# Nanobody variants against a bacterial TNase-like domain

The target was a bacterial TNase-like domain-containing protein.

Target sequence: MYEYNCKIDRVVDGDTVDVDIDLGFGIWMHKERVRLLGIDTPESRTRDLEEKKFGLLSKQYVKDHYPIGSTAMLRTHKDKTGKFGRILGELIWENTTINKKMVDEYYAVLYNGQSKDAITSQHLENRKRLFEAGKI

Starting nanobody, numbered sequentially along the chain: QVQLVESGGGLVQAGGSLRLSCGASGTTRIFFAMGWYRQASGKQRELVASILKGGTTNYADSVKGRFTISRDNAKNTVYLQMNSLKPEDTAVYYCKAALRTSSGFLFYWGQGTQVTVSS

Nothing was measured in the lab: every structure and every outcome was a computer prediction.

## 1. Lys96Gln

Lys96Gln, in the binder's CDR3, made predicted binding weaker. It replaced a long, positively charged side chain with a shorter, neutral amide. Neither the starting design nor the variant could be placed reliably on the target, so no contact explained the difference.

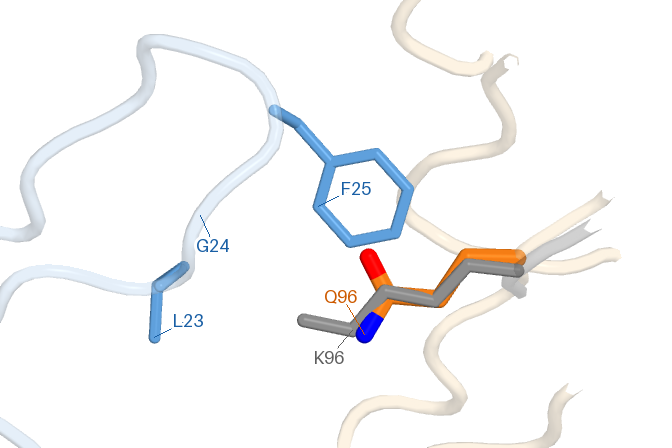
Lys96Gln with target Leu23, Gly24 and Phe25; in the close-ups the old side chain is gray, the new one orange and the target's residues blue. Throughout, dashed lines are the polar contacts of just the one model drawn; only those that persist from model to model count as bonds in the text.

## 2. Phe32Met and Ala33Tyr

With Phe32Met and Ala33Tyr together in CDR1, predicted affinity fell. One substitution removed an aromatic ring and the other added one next door. Both binding modes were uncertain, and the two effects could not be separated. The starting design remained the parent.

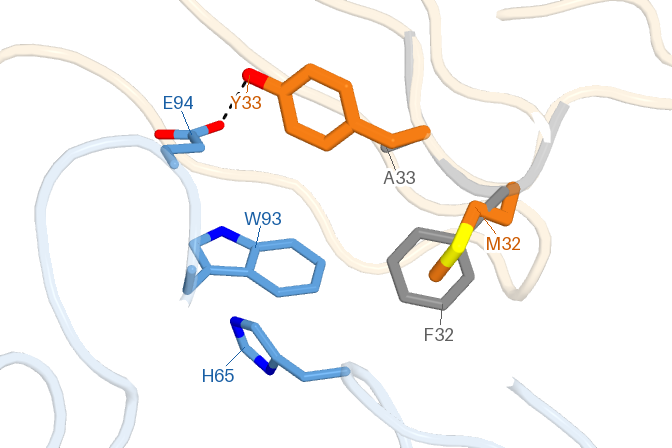
Phe32Met and Ala33Tyr with target His65, Trp93 and Glu94, the old binder laid onto the new pose.

## 3. Ser103Gly and Phe105Trp

The CDR3 pair Ser103Gly and Phe105Trp was predicted to stabilize the complex, and this variant became the parent. A credible binding mode now emerged. Trp105 made a backbone hydrogen bond to target Tyr4 and lay against Leu23 and Met29, hydrophobic strand residues well suited to a broad indole ring. Gly103 only grazed target Thr81, Gly82, Arg86 and Ile87. Tryptophan made the more substantial contacts, but this variant could not divide the credit.

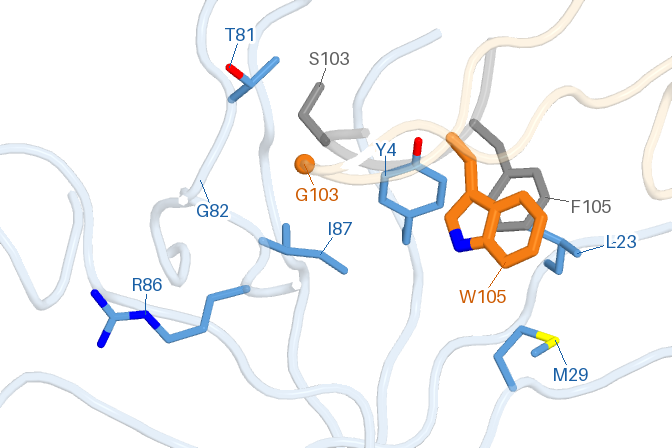
Phe105Trp and Ser103Gly with target Tyr4, Leu23, Met29, Thr81, Gly82, Arg86 and Ile87.

## 4. Gly35Asn

Gly35Asn, in CDR1, was expected to give a far weaker binder. In the parent, Gly35 lay just within reach of Phe25, a loop residue of the target; with asparagine, the model no longer settled on a binding mode. Glycine's slight contact may have concealed its real job, which I would infer was to leave room for the ring.

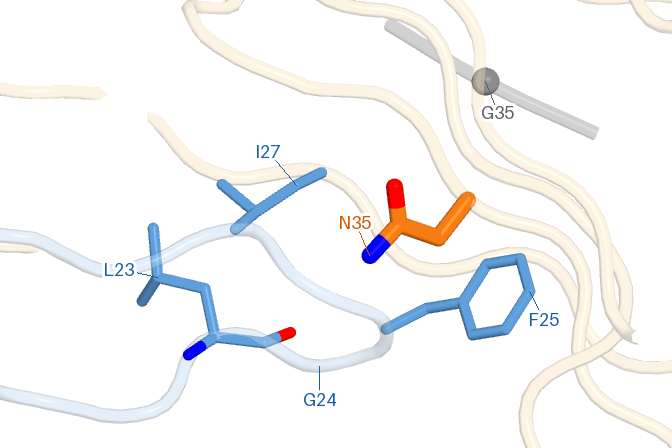
Gly35Asn with target Leu23, Gly24, Phe25 and Ile27.

## 5. Gly35Glu

Predicted affinity fell sharply with Gly35Glu. The light touch on target Phe25 again gave way to an unreliable placement. Burying a carboxylate beside a phenyl ring would be costly, but neutral asparagine had also fared badly, so crowding was the simpler shared explanation.

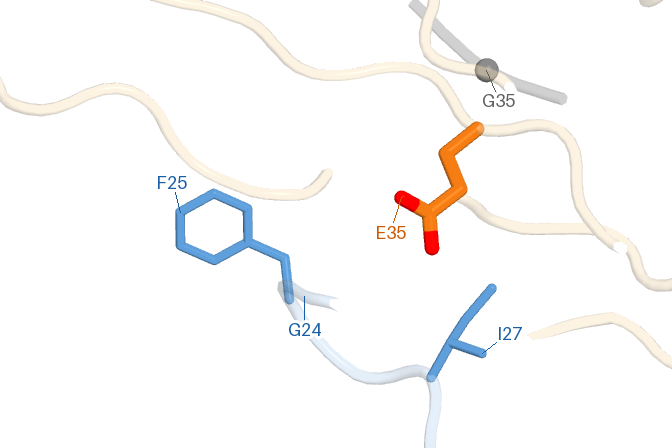
Gly35Glu with target Gly24, Phe25 and Ile27.

## 6. Lys96Leu

Lys96Leu was predicted to destabilize the complex. The parent's lysine rested against target Phe25, whereas the leucine variant had no dependable position on the target. Leucine might seem a natural partner for a ring, but lysine has its own hydrocarbon stretch. Since glutamine had also lost out here, lysine's reach or its charged tip probably mattered.

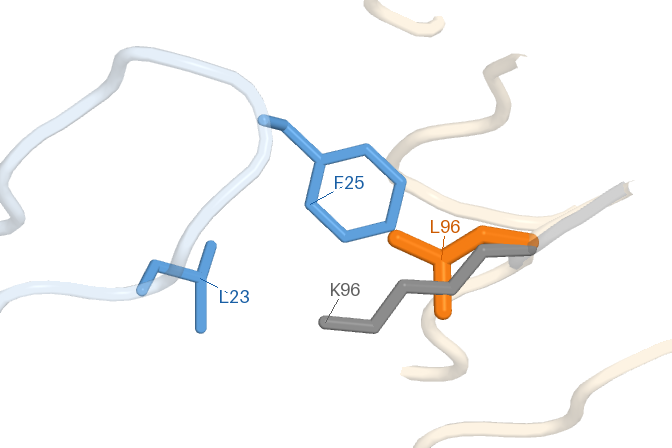
Lys96Leu with target Leu23 and Phe25, the variant laid onto the earlier design's pose.

## 7. Ala98Phe

Predicted binding was weaker after Ala98Phe in CDR3. The alanine methyl had sat against target Phe25, and with phenylalanine the arrangement became uncertain. Aromatic rings can stack favorably, but this one probably needed space that the target's ring already occupied.

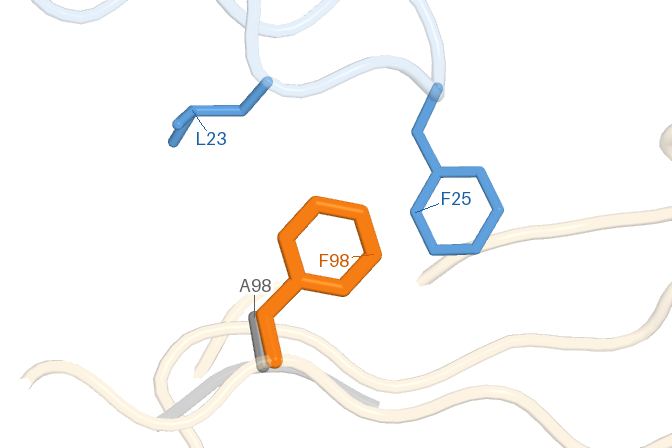
Ala98Phe with target Leu23 and Phe25.

## 8. Arg100Leu and Gly103Ser

Combining Arg100Leu and Gly103Ser in CDR3 lowered predicted affinity. In the parent, Arg100 formed a salt bridge with target Glu32, while Gly103 skimmed Thr81, Gly82, Arg86 and Ile87. The variant's interface was too uncertain to read. Leucine could not supply that charge pairing, a plausible cost, though neither substitution was tested alone in this parent.

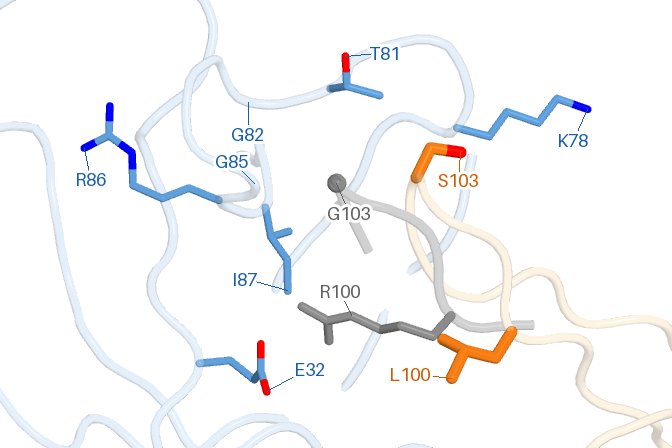
Gly103Ser and Arg100Leu with target Glu32, Lys78, Thr81, Gly82, Gly85, Arg86 and Ile87.

## 9. Ala33Gly

The CDR1 variant Ala33Gly was expected to be a weaker binder. Ala33 had pressed against target Phe25, and without its methyl group no convincing complex was modelled. Glycine may have left a gap or loosened the loop. Taken with the earlier tyrosine, which was not tested alone, this suggested that a methyl was about the size that fitted.

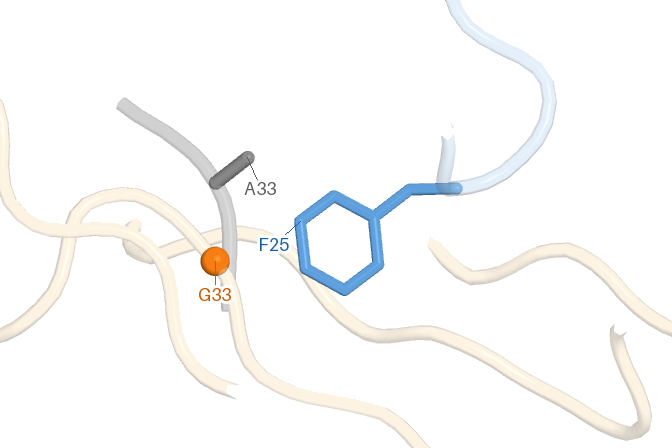
Ala33Gly with target Phe25.

## 10. Ser102Leu and Trp105Met

Ser102Leu with Trp105Met, both in CDR3, weakened predicted binding. Ser102 had only brushed target Thr81, Gly85 and Arg86, while Trp105 had covered Leu23 and Met29 and hydrogen-bonded to Tyr4 through the backbone. The variant could not be positioned with confidence. Flexible methionine may have been a poor stand-in for a flat ring, but leucine could equally have been unwelcome near those mostly polar residues.

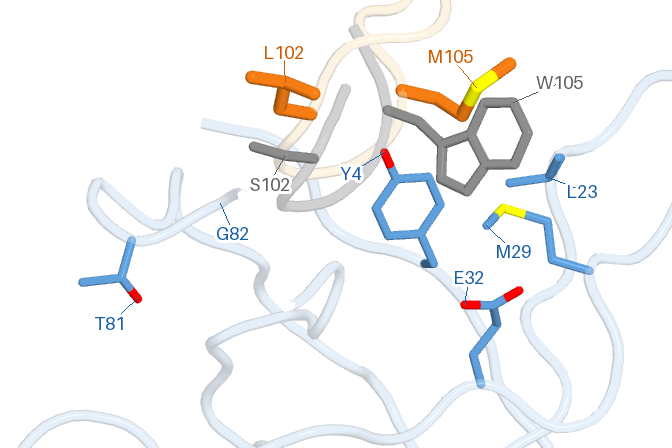
Trp105Met and Ser102Leu with target Tyr4, Leu23, Met29, Glu32, Thr81 and Gly82.

## 11. Trp105Tyr

Trp105Tyr left predicted affinity essentially unchanged. Tyrosine kept the backbone hydrogen bond to target Tyr4 and the contact with Leu23, and traded packing against Met29 for packing against Tyr4. Elsewhere in CDR3, Thr101 gained a hydrogen bond to target Tyr2, and Gly103 a backbone hydrogen bond to target Thr76. These gains may have offset the smaller ring. With no net advantage, the parent kept tryptophan.

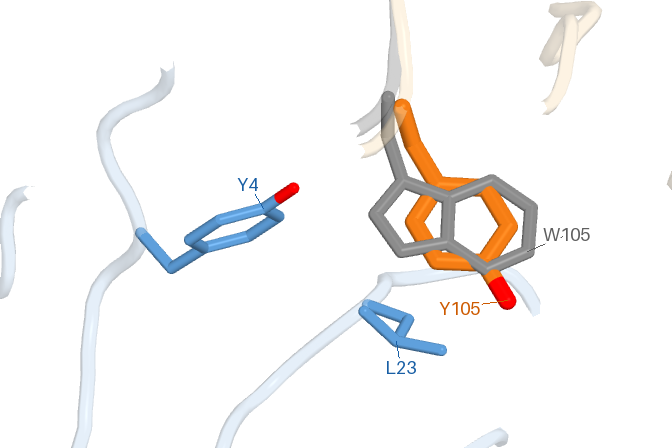
Trp105Tyr with target Tyr4 and Leu23, the old binder laid onto the new pose.

## 12. Leu52Glu

With Leu52Glu in CDR2, predicted binding was far stronger, and the substitution was carried forward. The local contacts did not explain it: leucine and glutamate both lay against target Ile27, glutamate presumably through its methylenes, and no salt bridge appeared.

The differences lay elsewhere. The binder's framework Tyr37 came to rest on target Phe25, Lys96 hydrogen-bonded to the backbone of target Leu23, and Trp105 added packing against target Tyr4, while Phe107 lost its contact with Phe25. The nanobody may have seated itself more favorably as a whole.

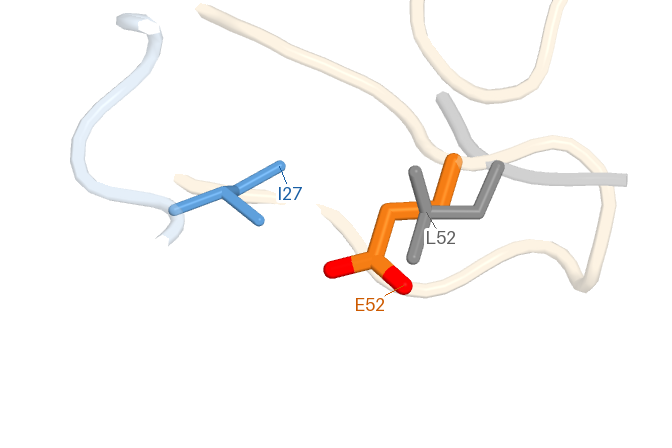
Leu52Glu with target Ile27.

## 13. Ser102Asn and Phe107Tyr

Predicted affinity rose with Ser102Asn and Phe107Tyr in CDR3, and both entered the parent. Ser102 had rested on target Thr81, whereas Asn102 lightly touched His77, Lys78 and Asp79. Phe107 had lain against target Tyr4 and Leu23; Tyr107 lay against Tyr4 and Phe25 and hydrogen-bonded to the Leu23 backbone. Tyrosine suited such a spot by combining a ring with a hydroxyl, although its contribution was not isolated.

Thr101 also gained a hydrogen bond to target Tyr2, and Gly103 a backbone hydrogen bond to target Thr76. Meanwhile, Lys96 lost its bond to Leu23, and Arg100 its salt bridge with target Glu32, so neither interaction appeared indispensable.

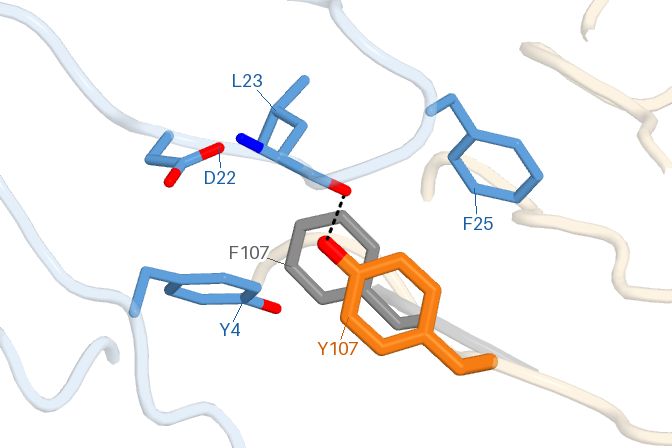
Phe107Tyr with target Tyr4, Asp22, Leu23 and Phe25.

## 14. Gly103Ser

Gly103Ser on its own gave stronger predicted binding and was retained. Serine preserved glycine's backbone hydrogen bond to target Thr76 and added packing against the target's loop residues Tyr2 and Lys78. The same substitution had accompanied a decline in variant 8, but there it came with Arg100Leu, and the parent's residue 103 faced different neighbors. In its new setting, a small side chain probably filled space that glycine left empty.

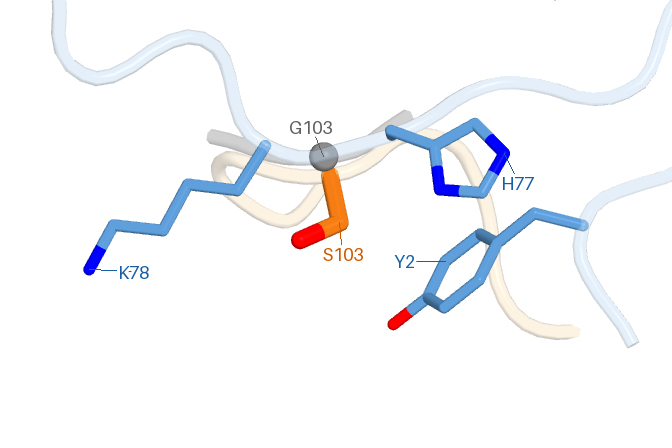
Gly103Ser with target Tyr2, His77 and Lys78.

## 15. Gly35Ser

Gly35Ser was predicted to destabilize the complex severely and was not kept. Glycine had still been only in glancing contact with target Phe25, and with serine the binding mode lost its definition. Asparagine, glutamate and now even serine had all carried a heavy penalty, suggesting that there was no room for a side chain, although only polar ones were tried.

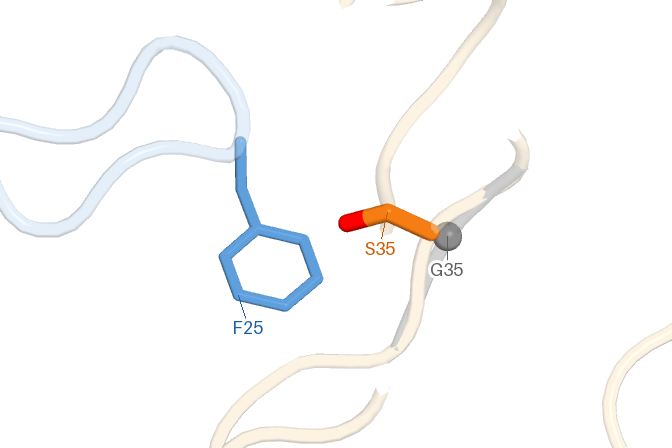
Gly35Ser with target Phe25, the variant laid onto the earlier design's pose.

## The resulting design

Variant 14 was the best overall, with a confidently modelled interface and far stronger predicted binding than the start. It carried Leu52Glu, Ser102Asn, Phe105Trp and Phe107Tyr, with position 103 back at its original serine.

Final sequence: QVQLVESGGGLVQAGGSLRLSCGASGTTRIFFAMGWYRQASGKQRELVASIEKGGTTNYADSVKGRFTISRDNAKNTVYLQMNSLKPEDTAVYYCKAALRTNSGWLYYWGQGTQVTVSS

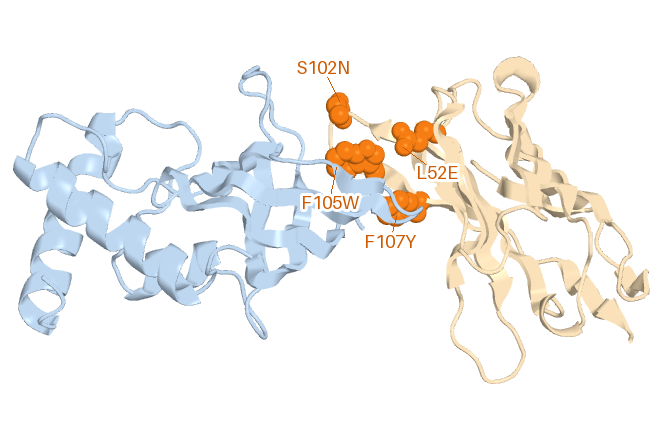
The whole final complex, with the target pale blue, the binder pale orange and the side chains that differ from the start as orange spheres.

## What the target wanted from a binder

Above all, the predictions favored a close-fitting pocket for target Phe25. Binder Ala33, Leu47, Ser50, Lys96, Ala98 and Tyr107 surrounded its ring, while the polar Tyr37, Ser50 and Asn58 hydrogen-bonded to its backbone. Of the residues tried, the pocket preferred glycine at 35, alanine at 33 and 98, and lysine at 96.

The target's strand residues Tyr4, Leu23, Ile27 and Met29 were met largely by aromatic side chains: Phe32, Tyr107 and Trp105, where tyrosine did about as well. Glutamate at 52, beside Ile27, was strongly favored over leucine for reasons that remained unclear. Near target Tyr2, Thr76 and Lys78, the preferred design used compact polar residues, Thr101, Asn102 and Ser103, with Leu106 also resting on Tyr2.

The predictions argued against adding a side chain at 35, putting a ring at 98, removing the methyl at 33 or shortening Lys96. Less certainly, because the substitutions came in pairs, they disfavored leucine at 100 or 102, methionine at 32 or 105, and tyrosine at 33.